Researcher: How does a nanobody grip a patch of β-sheet where greasy side chains lie among charged ones, with a loop carrying an aspartate at its edge? The target is an acylphosphatase from Synergistota.

Target sequence: MTLIRKRFLVMGTVQGVGFRHFAARMAMKFGVTGWVRNLPDGAVEVHAQGEREAMDKMEQWLRKGPSSATVTRLVVLETPLKDGESSFAIRHH

Starting nanobody: QVQLQESGGGLVQAGGSLRLSCAVSGITVSDANLYWYRQAPGKQRELVAIILNRGTTFYADSAKGRFTISRDNTKNTVYLQMDNLKPEDTAVYYCNALKGIKDYWGQGTQVTVSS

A model of the two together, with the target as the first chain:
């Protein structure tokens, strides 16, 4: 089983709408580790790691977000794997 | 009335540098997310660099360490400094602005890197 890691930038009306909470719930459902935070610019940044199938599901969900959000663009960047990551966290920085 | 106008492209030898400019009118660059994309013939348009409305920057792997996105709010202009250019960087470079749901594109500027 091969892990991949991606960094997502979620643009739109995506802060103040529960996005981080729903992202953490969906990451747990799909078996994806990583973290999510709000950026001061209004975007949501997601780092996610998992098997390809799980990561595809996570990416697909991030393109839509919860019903309370409007996602206007999803930027996908690859990033090096992170050893020993076992959870998905909400960061408040 | 929103216009994005790229300039600064041209022919340059490998290892050389170019600075692309994107003059923006109709919106304020600090109120939008600004992007540089590029498209080589027969290939899909790909992201190069991002500057978010508050100034946070991100780069595609192909651009890291060689390209720098910046902006000048007084001139309402976004820049892409491209150093150590390679033939693989040959493409039309597009400036793109996203403000709310509105998506604006320039007409592109050609960059050609000869070996």

Modeller: It has to cover nonpolar surface while giving any charge it buries a partner. Here that means the target's L9, M11, L39 and V75, its R7 and R73, and the loop holding P40 and D41. Every structure and outcome we discuss is computed, with no assay behind it. Numbering runs sequentially along each chain, rather than by an antibody scheme.

Researcher: Take N53->R in the binder's CDR2, where the asparagine hydrogen-bonds to the backbone of target D41. Does predicted binding drop?

Modeller: Yes, it drops sharply, and no reliable pose emerges. Arginine might seem to suit a nearby aspartate, but the original bond is to backbone, and probably needs a short side chain.

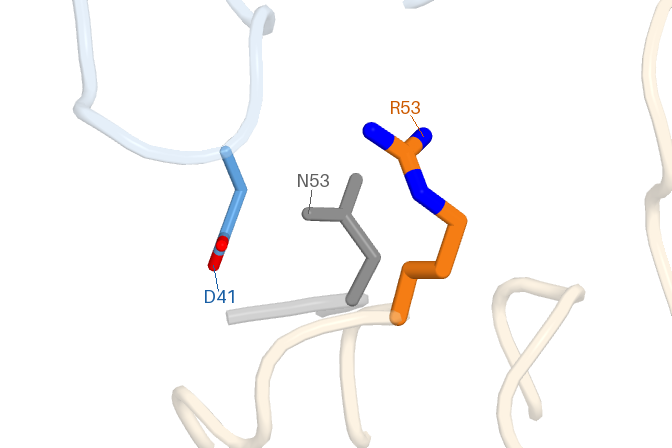
N53->R beside target D41, with the old side chain gray, the new one orange and target residues blue. Each close-up shows one of several predicted models, with close polar atoms joined by dashes; a bond that most other predictions lack is treated as absent in the text.

Researcher: Binder Y35, in CDR1, rests against target R73. Is Y35->W harmful or helpful?

Modeller: Very harmful, apparently: the prediction cannot settle on a complex. Tryptophan often stacks well with arginine, so its larger ring may simply not fit here.

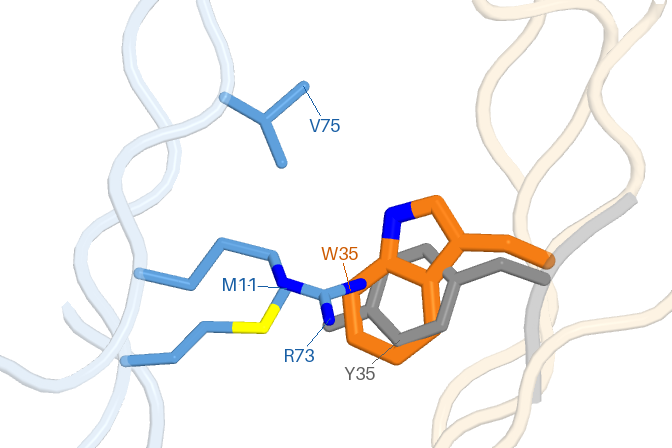
Y35->W with target M11, R73 and V75.

Researcher: In CDR2, R54 lies against target D41 and bonds to it through its own backbone. Quick check on R54->L: gain, loss or wash?

Modeller: A predicted gain, and this candidate becomes the running best. Leucine keeps both interactions and also touches target P40. The arginine has no salt bridge to give up, and a nonpolar side chain plausibly suits the proline ring better.

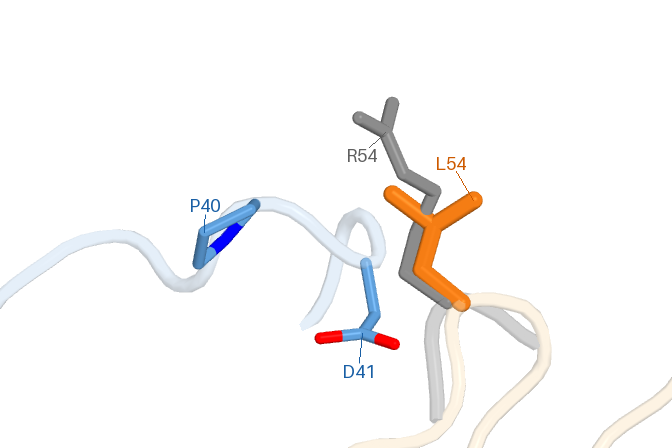
R54->L with target P40 and D41.

Researcher: F58, in CDR2, covers target R7, L9 and L39. Does F58->W favour or disfavour binding?

Modeller: It strongly disfavours predicted binding, leaving no trustworthy pose. The space among those side chains may accept a single ring more readily than a fused pair.

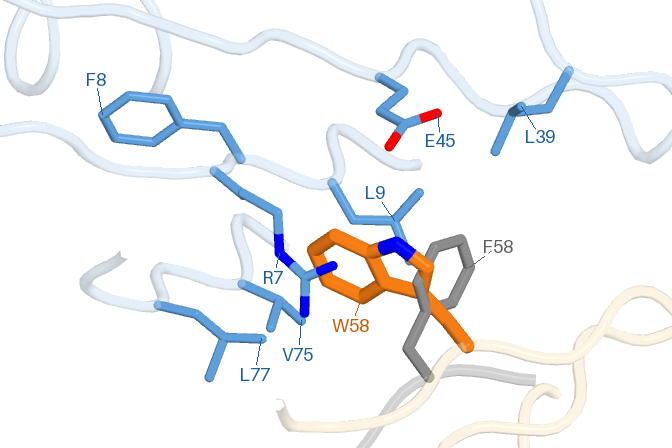
F58->W amid target R7, F8, L9, L39, E45, V75 and L77.

Researcher: Judge Y35->M, I50->M and F58->M together. The old residues meet target R73, V75 and the R7, L9, L39 cluster, respectively. Does binding drop?

Modeller: Yes, steeply in the prediction. Binder M35 only grazes R73 and M58 loses L39, although M50 reaches L9 and M11 as well as V75. Binder N33 picks up target M11, while L52 trades M11 for L9. Flexible chains may be poor substitutes for rings and branches, but no single change can be blamed.

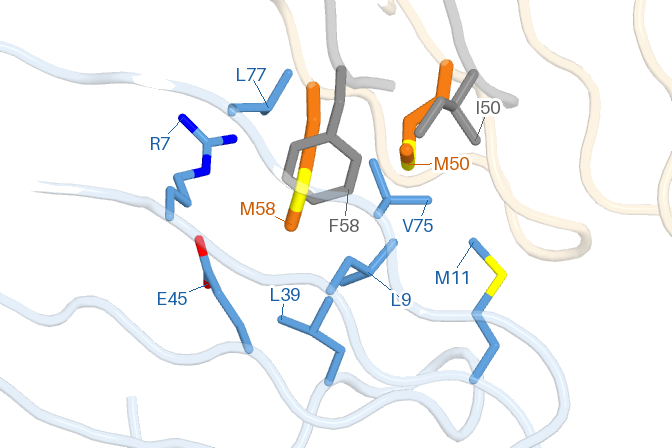
F58->M and I50->M with target R7, L9, M11, L39, E45, V75 and L77.

Researcher: T56, in CDR2, hydrogen-bonds to target D41. Is T56->D harmful or helpful?

Modeller: Badly harmful, by the prediction, which finds no dependable placement. A hydroxyl can donate a hydrogen bond to D41, whereas another carboxylate would be expected to repel it.

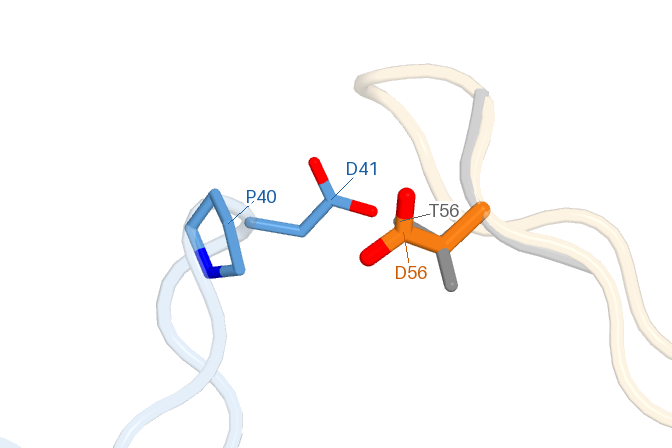
T56->D near target P40 and D41.

Researcher: The binder's L54 touches target P40 and D41, with a backbone bond to D41. Gain, loss or wash for L54->G?

Modeller: A large predicted loss, with the pose left uncertain. Glycine could still offer the backbone bond, so the likely cost is the missing side chain, perhaps along with a floppier loop.

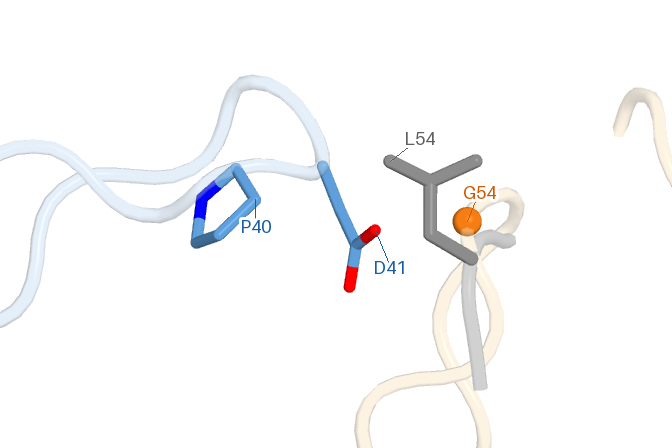
L54->G near target P40 and D41.

Researcher: I50, in CDR2, sits against target V75. Comment on whether I50->V favours binding.

Modeller: It heavily disfavours it in the model, and no convincing complex forms. Valine is only one carbon smaller, which suggests that the contact depends on isoleucine's full reach.

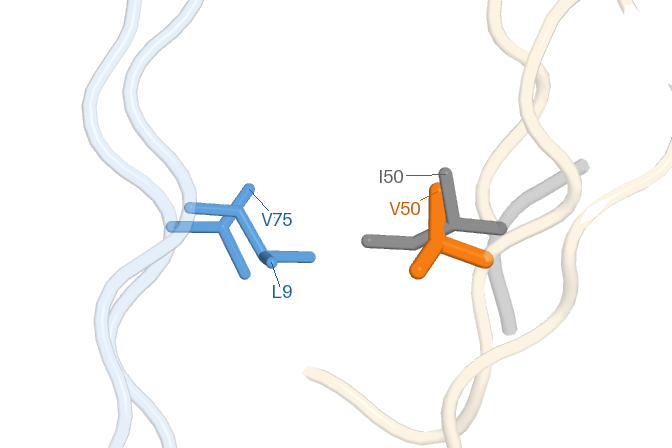
I50->V with target L9 and V75.

Researcher: Judge F58->D, replacing the binder's ring over target R7, L9 and L39. Does predicted binding drop?

Modeller: Yes, by a wide margin, and the binder has no clear docking position. Any attraction to R7 probably cannot repay uncovering two leucines and placing a charge beside them.

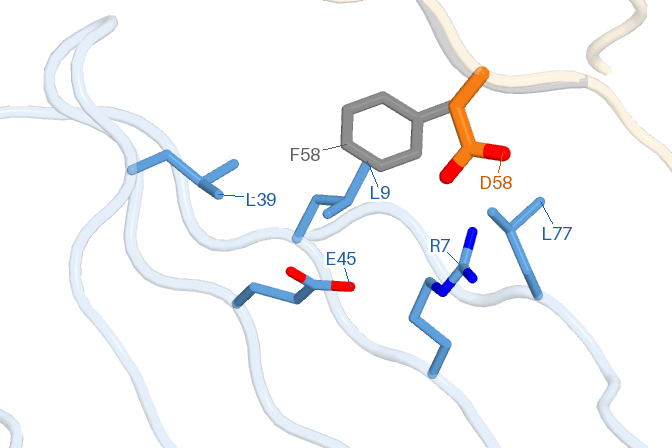
F58->D laid onto the earlier design's pose, with target R7, L9, L39, E45 and L77.

Researcher: Is L54->Q harmful or helpful, given the binder leucine's contacts with target P40 and D41?

Modeller: Seriously harmful, it appears from the model. Glutamine keeps the D41 interactions but loses P40, consistent with a preference for nonpolar bulk. Elsewhere, binder Y35 gains target M11, and binder D61 comes near the like-charged target E78, which may add to the cost.

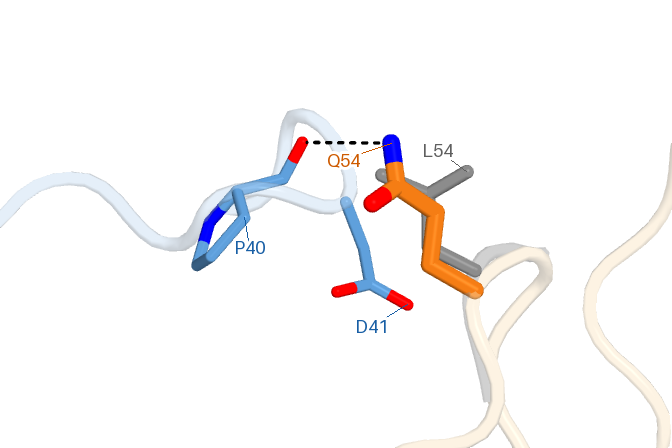
L54->Q with target P40 and D41.

Researcher: In CDR3, N96 hydrogen-bonds to target R73. Gain, loss or wash for N96->I?

Modeller: A heavy predicted loss. Isoleucine cannot accept that bond and makes no lasting contact. Binder L52 also leaves target M11, and N53 loses its bond to the D41 backbone, so the asparagine may help position the whole interface.

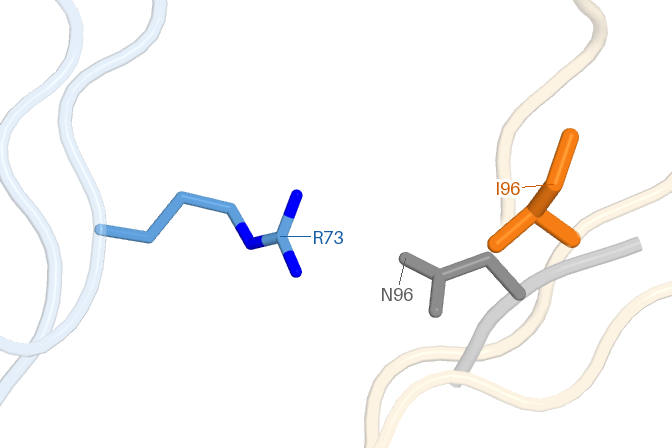
N96->I beside target R73.

Researcher: L98, also in CDR3, touches target M11 and R73 in the running best. Does L98->Q favour or disfavour binding?

Modeller: It favours predicted binding, and is carried forward alongside L54. Glutamine gives up M11, stays against R73 and adds a hydrogen bond to target T72. An amide on a longer chain seems to suit this polar part of the sheet.

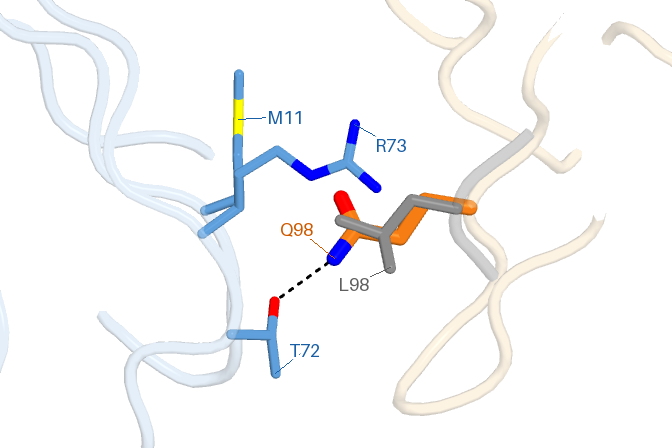
L98->Q with target M11, T72 and R73.

Researcher: Judge N53->T, T56->S and T57->I together in CDR2. N53 touches target D41 and bonds to its backbone, T56 also bonds to D41, and T57 has no stable contact. Does binding drop?

Modeller: No, it climbs in the prediction, and all three changes join the running best. T53 keeps the bond to the D41 backbone, S56 bonds to D41 through both backbone and side chain, and I57 stays clear of the target. Small hydroxyl residues may let the loop close around the aspartate, though the credit cannot be divided.

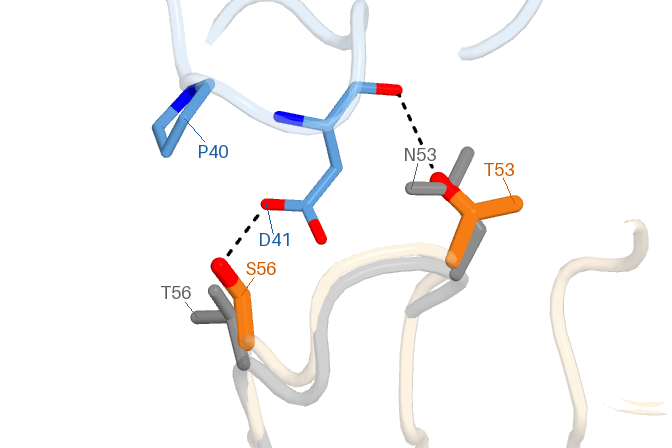
T56->S and N53->T with target P40 and D41.

Researcher: L52, in CDR2, lies against target M11 and D41. Is L52->Y harmful or helpful?

Modeller: Very harmful, apparently, with no credible pose predicted. A long, rigid ring could crowd the space between the target's sheet and loop.

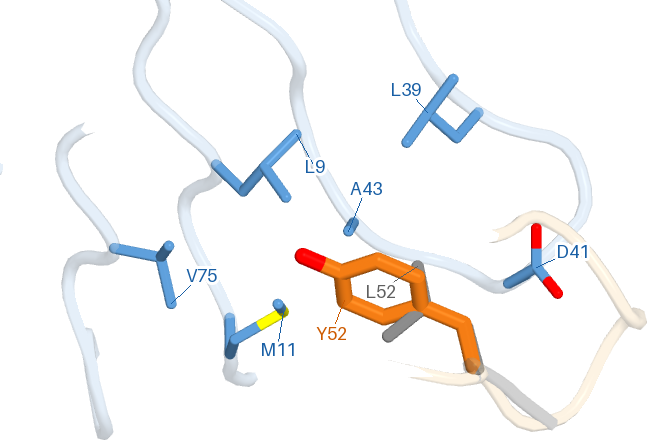
L52->Y laid onto the earlier design's pose, with target L9, M11, L39, D41, A43 and V75.

Researcher: Quick check on L54->S, where the binder's leucine still meets target P40 and D41: gain, loss or wash?

Modeller: A plain predicted loss. Serine touches and bonds to D41 but misses P40, and the binder's T53, G55 and S56 each lose a bond to D41. Nonpolar bulk here may steady the loop for its neighbours.

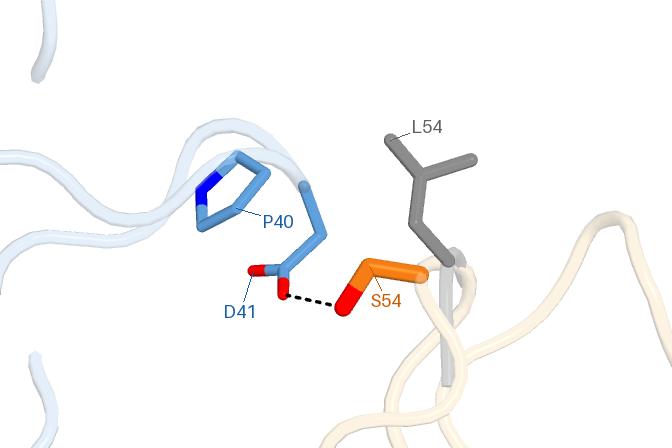
L54->S with target P40 and D41.

Researcher: Comment on F58->W in the present running best, where the phenylalanine still covers target R7, L9 and L39.

Modeller: It strongly disfavours predicted binding here too. This time there is a pose: tryptophan keeps R7 and L9, loses L39 and reaches target E45 and L77, while binder L52 gains L9. The larger ring seems to sit differently, and touching more residues need not mean fitting better.

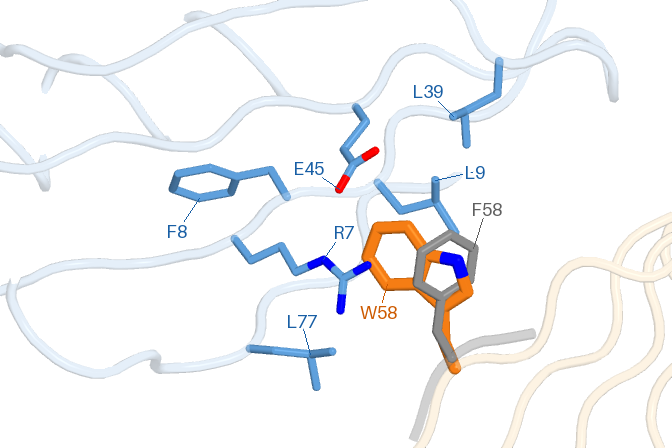
F58->W amid target R7, F8, L9, L39, E45 and L77.

Researcher: Judge Y35->K, replacing the binder's ring against target R73. Does predicted binding drop?

Modeller: Yes, it falls a long way. Lysine puts a positive charge beside R73, and repulsion probably shifts the binder. Its framework Y37 loses a hydrogen bond to R73, I50 leaves V75 and L52 leaves M11. New contacts from binder L47, F58 and D61 to target L77, E45 and P80, respectively, do not compensate.

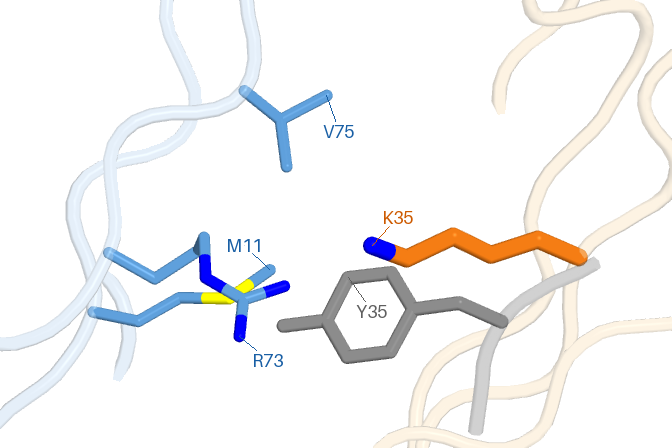
Y35->K with target M11, R73 and V75.

Researcher: Is L54->F harmful or helpful at the binder's contact with target P40 and D41?

Modeller: Neither, apparently: predicted binding is about the same, so leucine stays. Phenylalanine keeps both contacts and the backbone bond, suggesting that nonpolar bulk matters more here than exact shape.

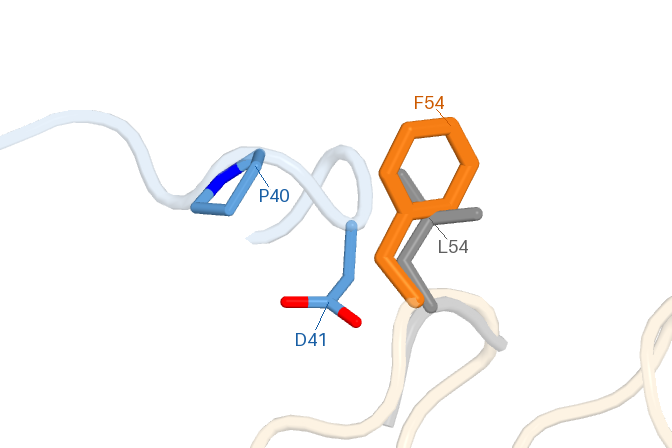
L54->F with target P40 and D41.

Researcher: Consider N33->F in CDR1 with L54->R and Q98->L. N33 only brushes target M11, L54 meets P40 and D41, and Q98 touches R73 and bonds to T72. Gain, loss or wash?

Modeller: A large predicted loss. F33 contacts M11 and D41, but binder L52 loses M11. L98 keeps R73 without the T72 bond. R54 retains leucine's contacts, even P40, so contacts alone do not explain that position's preference. Two of these changes undo earlier gains, so the effect of F33 itself is unknown.

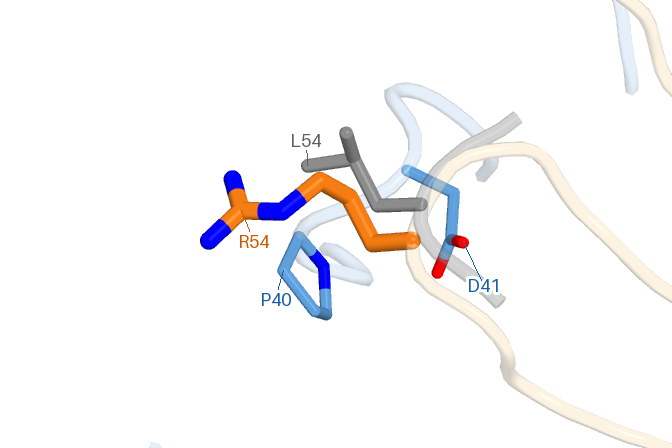
L54->R with target P40 and D41.

Researcher: Which design is best overall?

Modeller: The one carrying N53->T, R54->L, T56->S, T57->I and L98->Q. It is predicted to bind far better than the start, with a confidently modelled interface.

Final nanobody: QVQLQESGGGLVQAGGSLRLSCAVSGITVSDANLYWYRQAPGKQRELVAIILTLGSIFYADSAKGRFTISRDNTKNTVYLQMDNLKPEDTAVYYCNAQKGIKDYWGQGTQVTVSS

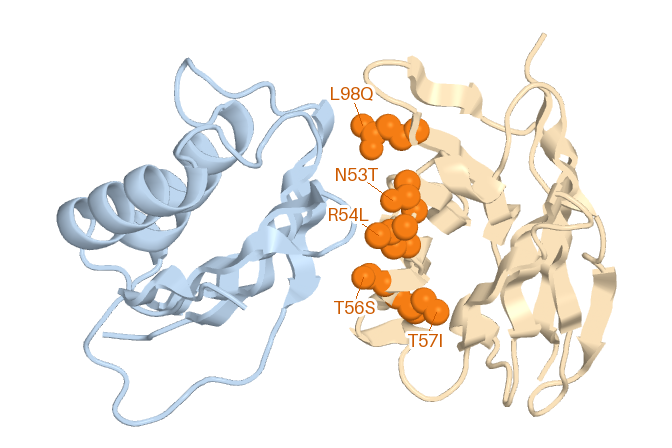
The whole final complex, with the target pale blue, the binder pale orange and side chains that differ from the start as orange spheres.

Researcher: What does this target want from a binder?

Modeller: The predictions favour a loop that surrounds target D41 with neutral hydrogen bonds, from the small side chains of binder T53 and S56 and the backbone of positions 54 to 56. Position 54 does best with leucine or phenylalanine against target P40. Across the sheet, they favour closely fitted nonpolar residues: binder I50 on V75, L52 on M11, and F58 over R7, L9 and L39. Target R73 is held by the binder's Y35 ring, hydrogen bonds from Y37 and N96, and a salt bridge from D103, while Q98 adds a bond to neighbouring T72.

They disfavour like charges beside target D41 or R73, arginine at binder position 53, larger rings at 35, 52 or 58, a shorter side chain at 50, aspartate at 58, glycine or polar residues at 54, and a nonpolar replacement for N96.